A helical minibinder for a YbaB/EbfC family protein

The target is a Saccharopolyspora protein of the YbaB/EbfC DNA-binding family. Its binding site is a largely helical surface, rich in methionine, leucine and phenylalanine, with charged residues among them.

Target sequence: MNFGNLQAQMEQALAQITEKQQEMRKVEQDLLSRTATARSKDRMVSATVKAGGELAKLEFHDDRYRTMARAELADALVKVVEQARADMLDQVNETMAPQLGDIADLRESLGGASPFSEFLAPLMKMQKDVTDSLNPERGNGK

Starting binder: SLPLSIFRIMKLLLKFAEVIASGDDSAKDEIKDITKEFEEIAKDNDDLQFYYDNFVEFVDSLQ

The two are predicted to dock like this:
């Protein structure tokens, strides 16, 4: 395949490609502005994470941490951060799902002979497989 | 996170398609920038590195 042949294939869908790229940019900007907060089961501590999983904040809601063994406190912090990250992954996946459907439609409109569609299909499958592995009960809806 | 990384790569592939369709004189430089961003996203994940290597081979084949 050479550049000119690929260009001709993409020109036929240029308006759709441009629109979807702009929509995905807006979705990414929205995701990057979001946070997820989880609170420990005993309600002593909360963790807030960003879309990439980065820890943004820890909040202690009472003084129980002052009398906890170090190992106990560390475990509580790890668990609440893990919960916040799981909640954030759910938000990310839910926000991305309509975009993946739109990309699947765009891939079909480009036809099976498009080398571009050869790159999209495996990534869409990988995204679905990752989503299913994080939430097996939801990802395997019989 | 891997889901966000995959989303960013899909977005890059759409940008790549836009650059190819436009055919502007800057396309070669824009493709280099896209390739560098793809590499940065993929560098810490072996599955994504595989797709990056395939993308580089595809870009090389366009010459």
């Amino acid at each position: 395949m050479n550049f000119g042949n690929l260009q001709a294939q993409m020109e036929q869908a240029l308006a759709q490609i441009t629109e979807k790229q702009q929509e995905m940019r807006k979705v990414e900007q929205d995701l990057l502005s979001r946070t997820a907060t989880a609170r420990s089961k005993d309600r002593m501590v909360s963790a807030t994470v960003k879309a990439g999983g980065e820890l943004a904040k820890l909040e202690f809601h009472d003084d129980r941490y002052r009398t906890m063994a170090r190992a106990e406190l560390a475990d509580a912090l790890v668990k609440v951060v893990e919960q916040a990250r799981a909640d954030m992954l759910d938000q990310v996946n839910e926000t991305m799902a309509p975009q993946l459907g739109d990309i699947a439609d765009l891939r079909e409109s480009l036809g099976g002979a498009s080398p571009f569609s050869e790159f999209l299909a495996p990534l869409m499958k990988m995204q679905k497989d990752v989503t299913d592995s994080l939430n097996p009960e939801r990802g395997n809806g019989k | 996170s891997l889901p966000l990384s995959i989303f960013r790569i899909m977005k890059l592939l759409l940008k790549f398609a836009e650059v190819i369709a436009s055919g502007d004189d800057s396309a070669k430089d824009e493709i280099k920038d896209i390739t560098k961003e793809f590499e940065e996203i993929a560098k810490d994940n072996d599955d994504l590195q595989f797709y990056y290597d395939n993308f580089v081979e595809f870009v090389d084949s366009l010459q």

All structures and binding outcomes described here come from computation, and none has been measured. The 63-residue binder meets the target mainly through helix 1, with help from helix 3. Each design is made from and compared with the reference, the best design so far, which is initially the starting binder. Mutations are always in the binder.

The first design changes leucine 4 to lysine, isoleucine 6 to phenylalanine and tyrosine 51 to phenylalanine, and comes out far behind in the prediction. In the reference, binder Leu4 rests on target Ala51 and Met96, and binder Ile6 and Tyr51 both touch target Met126. A charge in Leu4's nonpolar surroundings may be costly, but the variant has no reliable pose to confirm this.

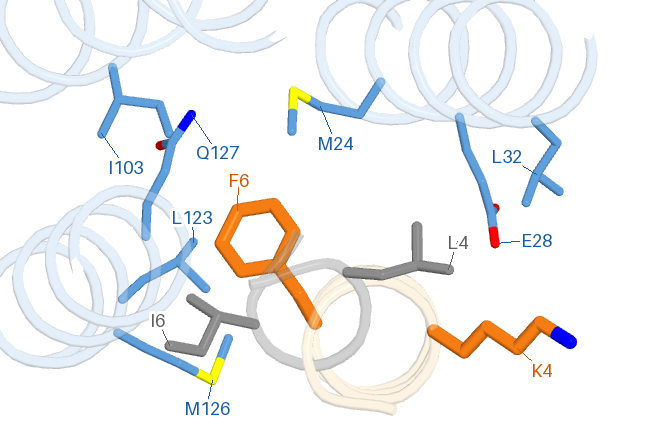
Isoleucine 6 to phenylalanine and leucine 4 to lysine near target Leu32 and Met126, with old side chains gray, new ones orange and target residues blue. Throughout, dashed lines are the polar contacts of just the one model drawn; the text follows the consensus of the predictions, so the two can differ.

Pairing leucine 4 to lysine with leucine 14 to isoleucine also scores far below the reference. Binder Leu14 originally lies against target Lys20, Gln21 and Phe116, and the new contacts are uncertain. The recurring lysine is a suspect, although neither design isolates it.

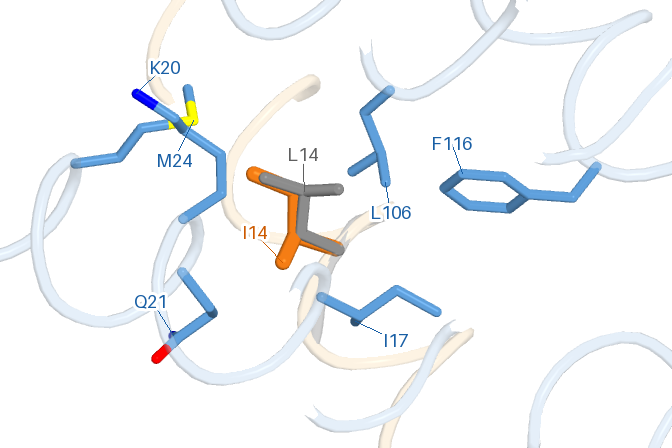
Leucine 14 to isoleucine, overlaid on the reference pose, near target Lys20, Gln21 and Phe116.

With phenylalanine 7 to leucine and methionine 10 to lysine, predicted affinity decreases sharply. Binder Phe7 spans a patch including target Met24, Val27 and Met96, while binder Met10 sits among target Leu100, Ile103, Leu123 and Met124. The variant cannot be placed confidently, perhaps because lysine would have to shed water without finding a compensating charge.

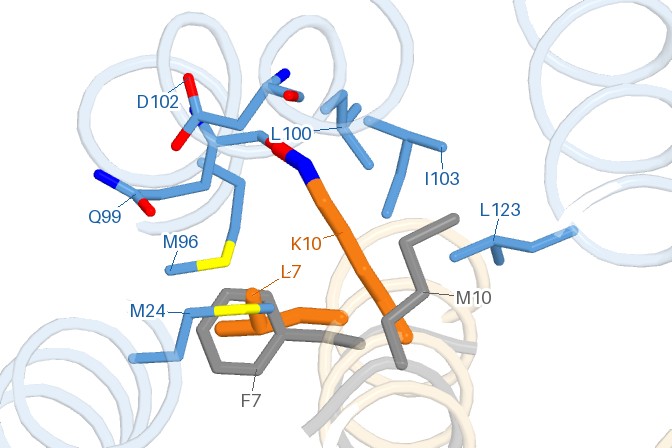
Methionine 10 to lysine and phenylalanine 7 to leucine near target Met96, Leu100 and Ile103.

Arginine 8 to methionine with phenylalanine 55 to asparagine scores far below the reference. Methionine cannot keep binder Arg8's salt bridge to target Glu28. Binder Phe55 only grazes target Phe119, so its ring may matter more to the binder's own fold. No dependable pose emerges.

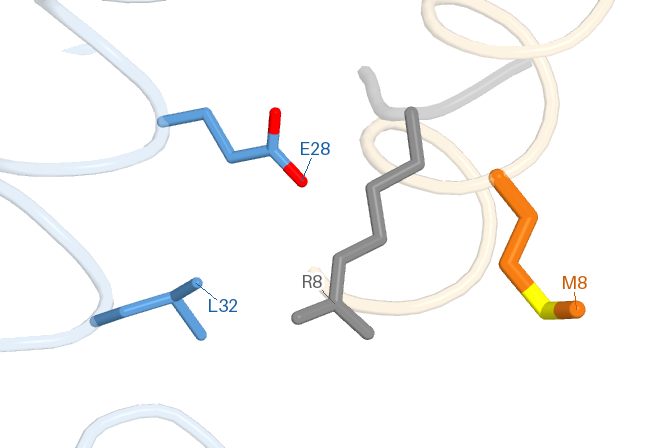
Arginine 8 to methionine beside target Glu28 and Leu32.

Changing isoleucine 20 to leucine and leucine 48 to tryptophan puts the design behind in the prediction. Binder Ile20 contacts target Phe3, Leu6, Gln7 and Met10, and binder Leu48 contacts target Met126. Both replacements stay hydrophobic, suggesting a problem of shape, though their placement is unresolved.

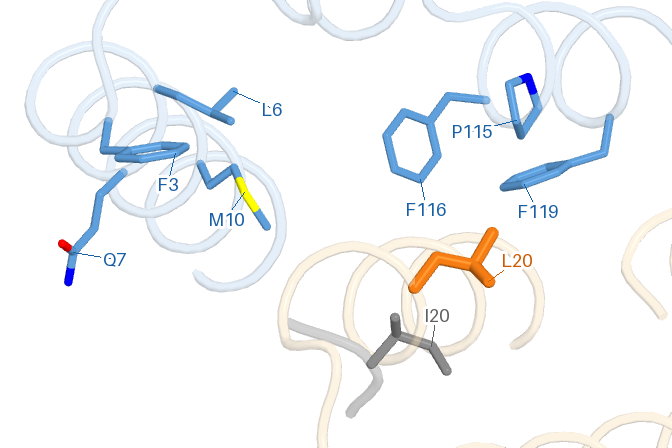
Isoleucine 20 to leucine near target Phe3, Leu6, Gln7 and Met10.

For isoleucine 6 to valine with leucine 14 to alanine, predicted affinity decreases greatly. Both mutations shorten side chains, one facing target Met126 and Gln127, the other target Lys20, Gln21 and Phe116. Lost packing is plausible, but the modelled complex is too uncertain to show it.

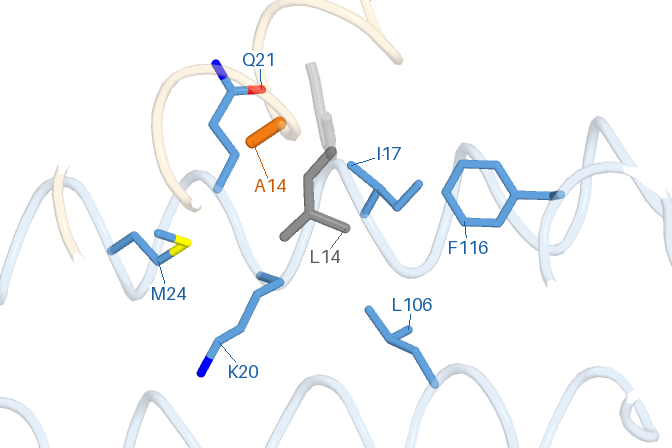
Leucine 14 to alanine near target Lys20, Gln21 and Phe116.

Serine 22 to lysine with tyrosine 51 to glutamate comes out ahead in the prediction. Binder Ser22 hardly reaches target Gln7, whereas the longer Lys22 lies against target Leu14. Binder Glu51 keeps the tyrosine's contacts with target Pro122 and Met126 but drops Leu123. Long charged side chains can pack through their carbon stems while their tips stay in water, which may apply to either. Both mutations pass into the new reference.

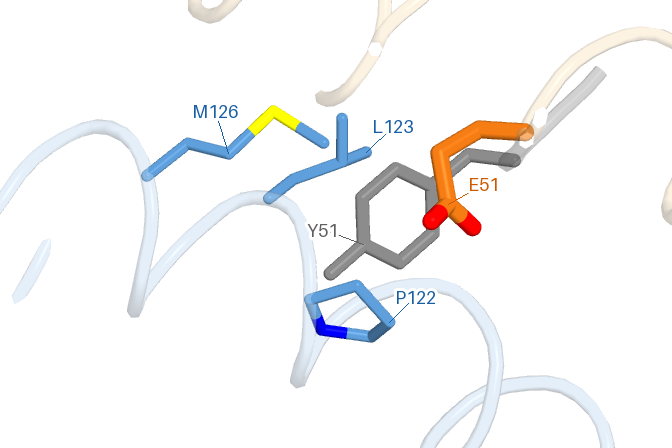
Tyrosine 51 to glutamate beside target Pro122, Leu123 and Met126.

With glutamate 18 to histidine, alanine 21 to isoleucine and leucine 62 to isoleucine, predicted affinity increases. Binder His18 preserves the hydrogen bond to target Thr18 and adds packing against target Leu14 and Ile17. Binder Ile21 stays on target Met10 and Leu14, losing contact with Glu11 and a backbone hydrogen bond to Gln7, while position 62 lets go of target Leu6. Better coverage around target Leu14 may outweigh these losses. All three mutations are carried forward.

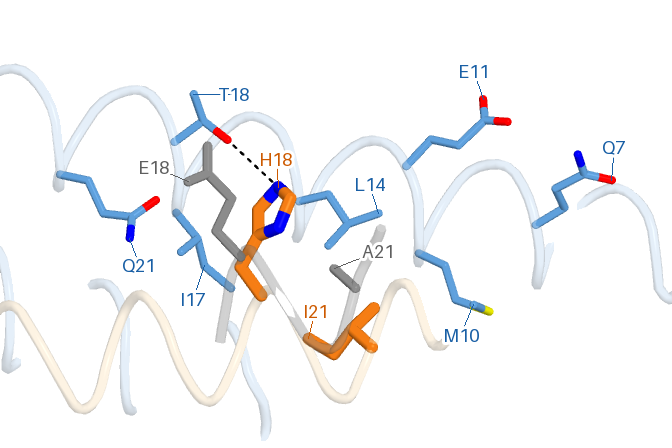
Glutamate 18 to histidine and alanine 21 to isoleucine near target Leu14, Ile17 and Thr18.

Lysine 11 to arginine with leucine 48 to isoleucine scores below this reference. Binder Arg11 retains the contact with target Met24 and the salt bridge to Glu28, but brings its positive charge close to target Arg25. Binder position 48 loses its hold on target Met126. Either repulsion or lost packing could be responsible.

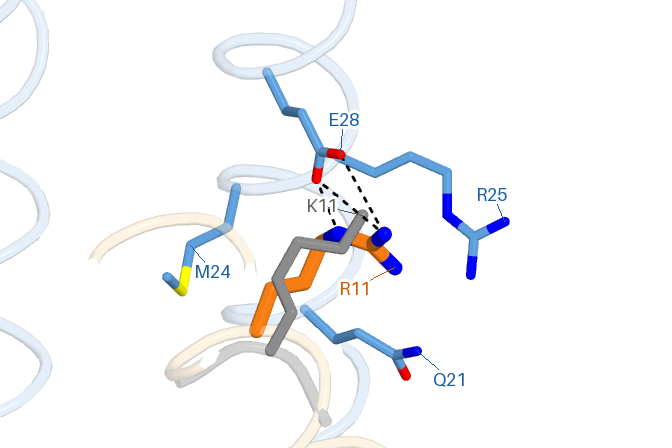
Lysine 11 to arginine beside target Met24, Arg25 and Glu28.

The design with leucine 13 to phenylalanine, phenylalanine 55 to aspartate and phenylalanine 58 to isoleucine comes out far behind in the prediction. Binder Phe13 newly reaches target Ile103, Arg107 and Phe116, but the pose shifts. Position 58 loses target Pro115 and Phe119, and binder Asp55 makes no lasting contact. Removing two aromatic rings from helix 3 may cost more than the added contacts return.

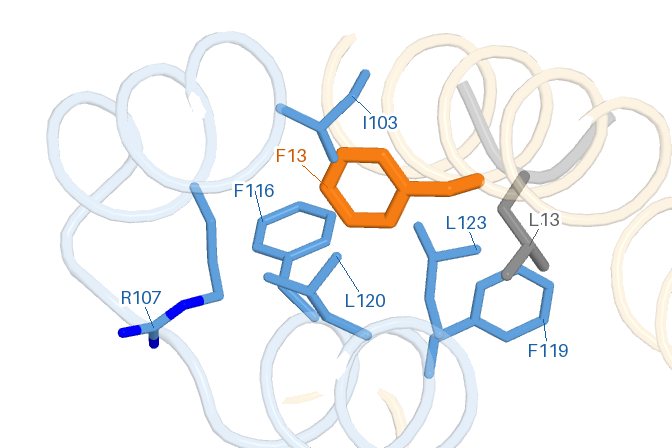
Leucine 13 to phenylalanine among target Ile103, Arg107, Phe116 and Phe119.

Isoleucine 6 to leucine, leucine 14 to valine and alanine 17 to serine leave predicted affinity about unchanged. Binder Leu6 keeps target Leu123, Met126 and Gln127, Val14 keeps target Lys20 and adds Met24, and Ser17 still meets target Phe116. These modest changes appear to preserve the packing, and the reference stays as it is.

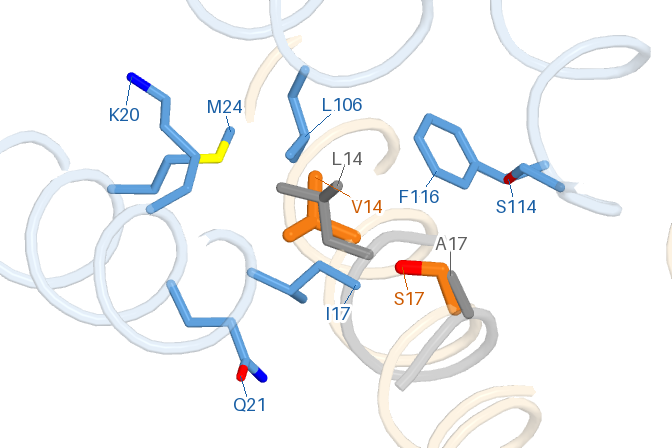
Leucine 14 to valine and alanine 17 to serine near target Lys20, Met24 and Phe116.

Lysine 15 to glycine with phenylalanine 55 to leucine scores far below the reference. The original residues only brush target Gln21 and Phe119, so their contacts explain little, although binder Leu48 also loses target Met126. Glycine tends to destabilize helices and leucine fills less space than phenylalanine, so the binder's fold may suffer.

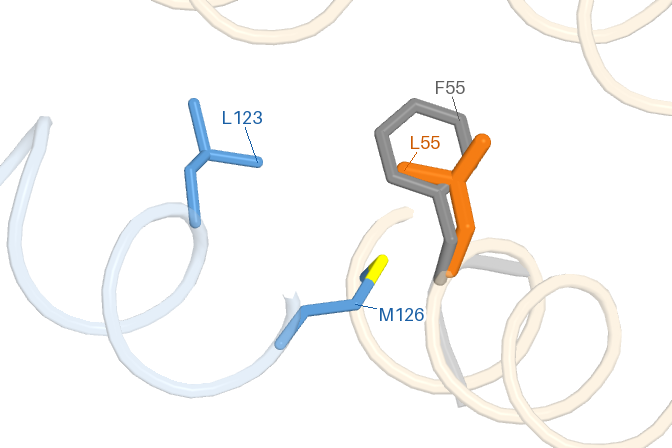
Phenylalanine 55 to leucine, with the old binder overlaid on the new pose, near target Leu123 and Met126.

When methionine 10 to lysine accompanies leucine 14 to isoleucine, predicted affinity decreases steeply. In the reference, binder Leu14 touches target Lys20, and binder Met10 nestles among target Leu100, Ile103, Leu120, Leu123 and Met124. As with the earlier lysine at position 10, there is no trustworthy pose, strengthening the inference that this patch disfavors charge.

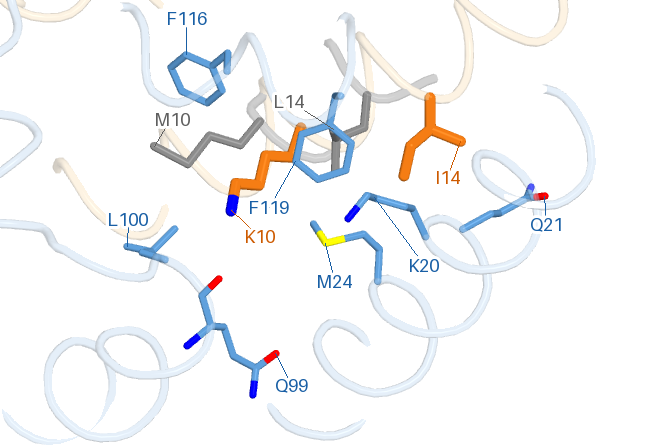
Methionine 10 to lysine and leucine 14 to isoleucine near target Lys20, Met24 and Leu100.

Isoleucine 9 to asparagine with glutamate 51 to threonine falls far behind in the prediction. Binder Ile9 normally leans on target Leu123, and Glu51 on target Pro122 and Met126. Short polar side chains may cover this nonpolar stretch poorly, though the variant's contacts cannot be established.

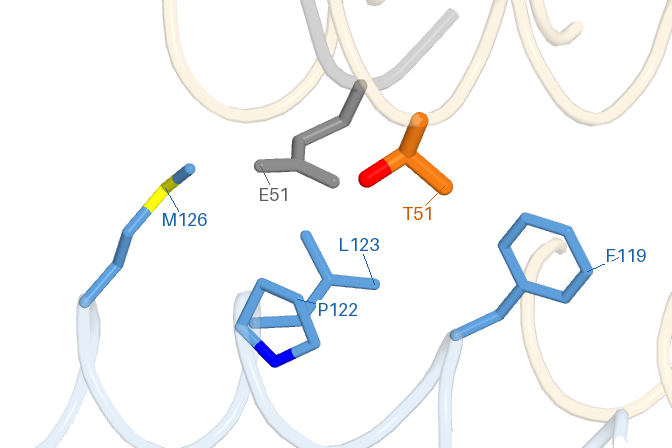
Glutamate 51 to threonine, overlaid on the reference pose, near target Pro122 and Met126.

Combining leucine 14 to threonine with isoleucine 20 to phenylalanine scores far below the reference. Binder position 14 trades target Lys20 for Gln21, and position 20 trades target Phe116 for Pro115. The binder shifts, and its distant Pro3 loses target Leu89. Added polarity at one site or bulk at the other may unseat the helix.

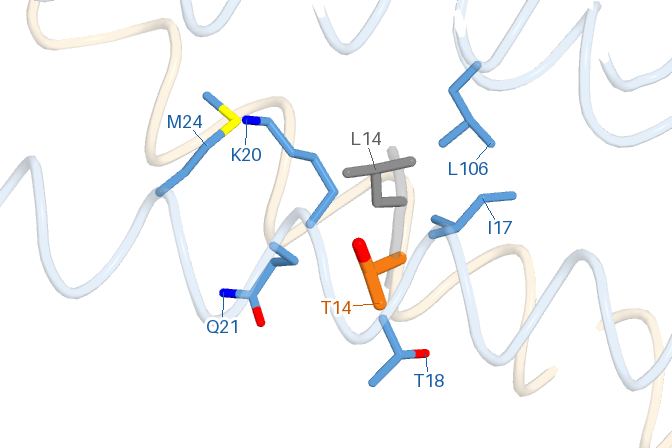
Leucine 14 to threonine near target Ile17, Lys20 and Gln21.

With alanine 17 to phenylalanine, histidine 18 to leucine and glutamate 51 to alanine, predicted affinity decreases. Binder Phe17 extends beyond target Phe116 to Pro115 and Phe119. However, binder Leu18 cannot hydrogen-bond to target Thr18, Ala51 gives up target Pro122 and Met126, and binder Lys22 leaves target Leu14. These losses may outweigh whatever the ring adds.

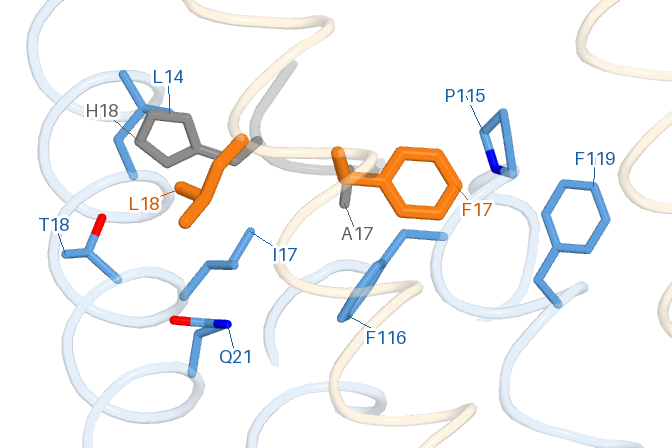
Histidine 18 to leucine and alanine 17 to phenylalanine near target Thr18, Phe116 and Phe119.

Phenylalanine 7 to valine with methionine 10 to isoleucine scores above the reference. Binder Val7 retains only target Glu28 and Met96 from the ring's wider footprint. Binder Ile10 keeps target Ile103 and Leu123 and gains Met24, while losing Leu100, Leu120 and Met124. Nearby, binder Pro3, Leu4 and Ile6 gain target Val92, Leu32 and Met96, respectively, suggesting that compact side chains let this end of the helix settle more snugly. Both mutations join the reference.

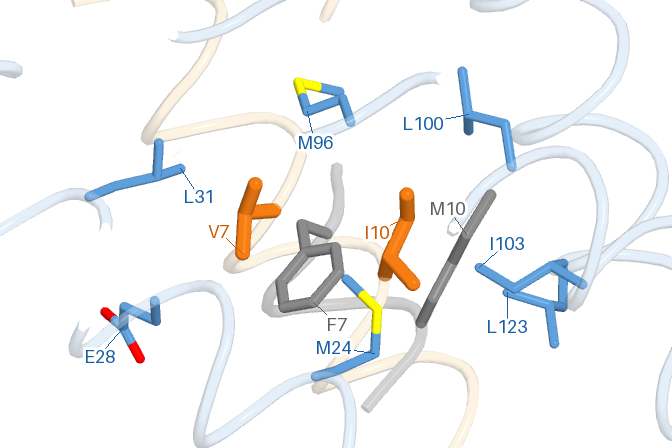
Methionine 10 to isoleucine and phenylalanine 7 to valine among target Met24, Met96, Ile103 and Leu123.

Isoleucine 6 to leucine, alanine 17 to glutamate and lysine 22 to histidine together come out far behind in the prediction. Binder Leu6 exchanges target Met96 and Val130 for Leu123 and Gln127, and His22 only skims target Leu14. Where alanine made light contact, binder Glu17 presses against target Ile17, Leu110 and Phe116 and hydrogen-bonds to the Phe116 backbone. That bond may not repay the cost of placing a charge among hydrophobic residues.

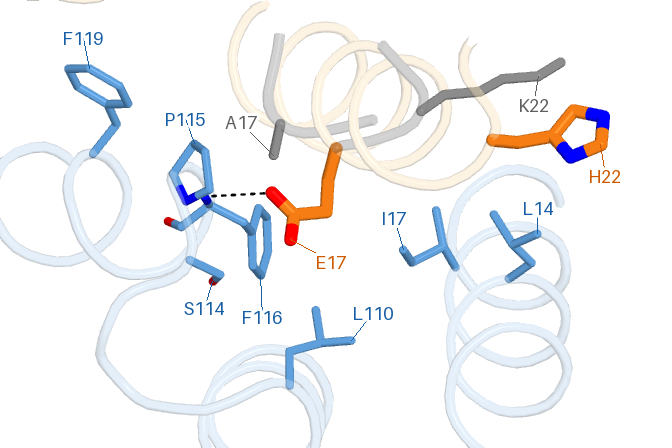
Alanine 17 to glutamate and lysine 22 to histidine near target Leu14, Ile17, Leu110 and Phe116.

The best design overall therefore carries Val7, Ile10, His18, Ile21, Lys22, Glu51 and Ile62. It comes out far ahead of the starting binder in the prediction, with a confidently modelled interface.

Final binder: SLPLSIVRIIKLLLKFAHVIIKGDDSAKDEIKDITKEFEEIAKDNDDLQFEYDNFVEFVDSIQ

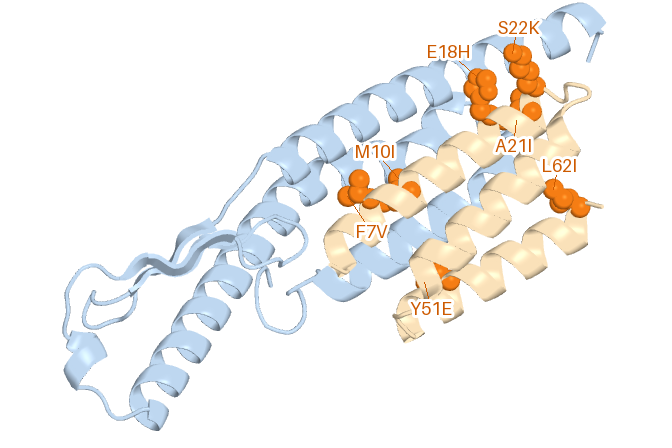
The final complex, with the target pale blue, the binder pale orange and side chains that differ from the start as orange spheres.

Against this target, the predictions favor a hydrophobic face along binder helix 1. Positions 3, 4, 6 and 7 cover target Leu32, Leu89, Val92 and Met96, while positions 9, 10, 13 and 14 cover target Met24, Ile103, Leu123 and Met126. Valine at 7 and isoleucine at 10 are favored as a pair. Farther along, the preferred combination has histidine at 18 bonding to target Thr18, with isoleucine at 21 and lysine at 22 against target Leu14. Binder Arg8 and Lys11 supply positive partners for target Glu28. On helix 3, the best design has glutamate at 51 against target Met126 and phenylalanines at 55 and 58 around target Pro122.

The predictions disfavor designs with charge at binder positions 4, 10 or 17, glycine at 15, arginine at 11 near target Arg25, short polar residues at 9 or 14, or no aromatic ring at 55. Because the mutations come in groups, each of these preferences is an inference. Together they favor close nonpolar packing on well-supported helices over simply adding bulk.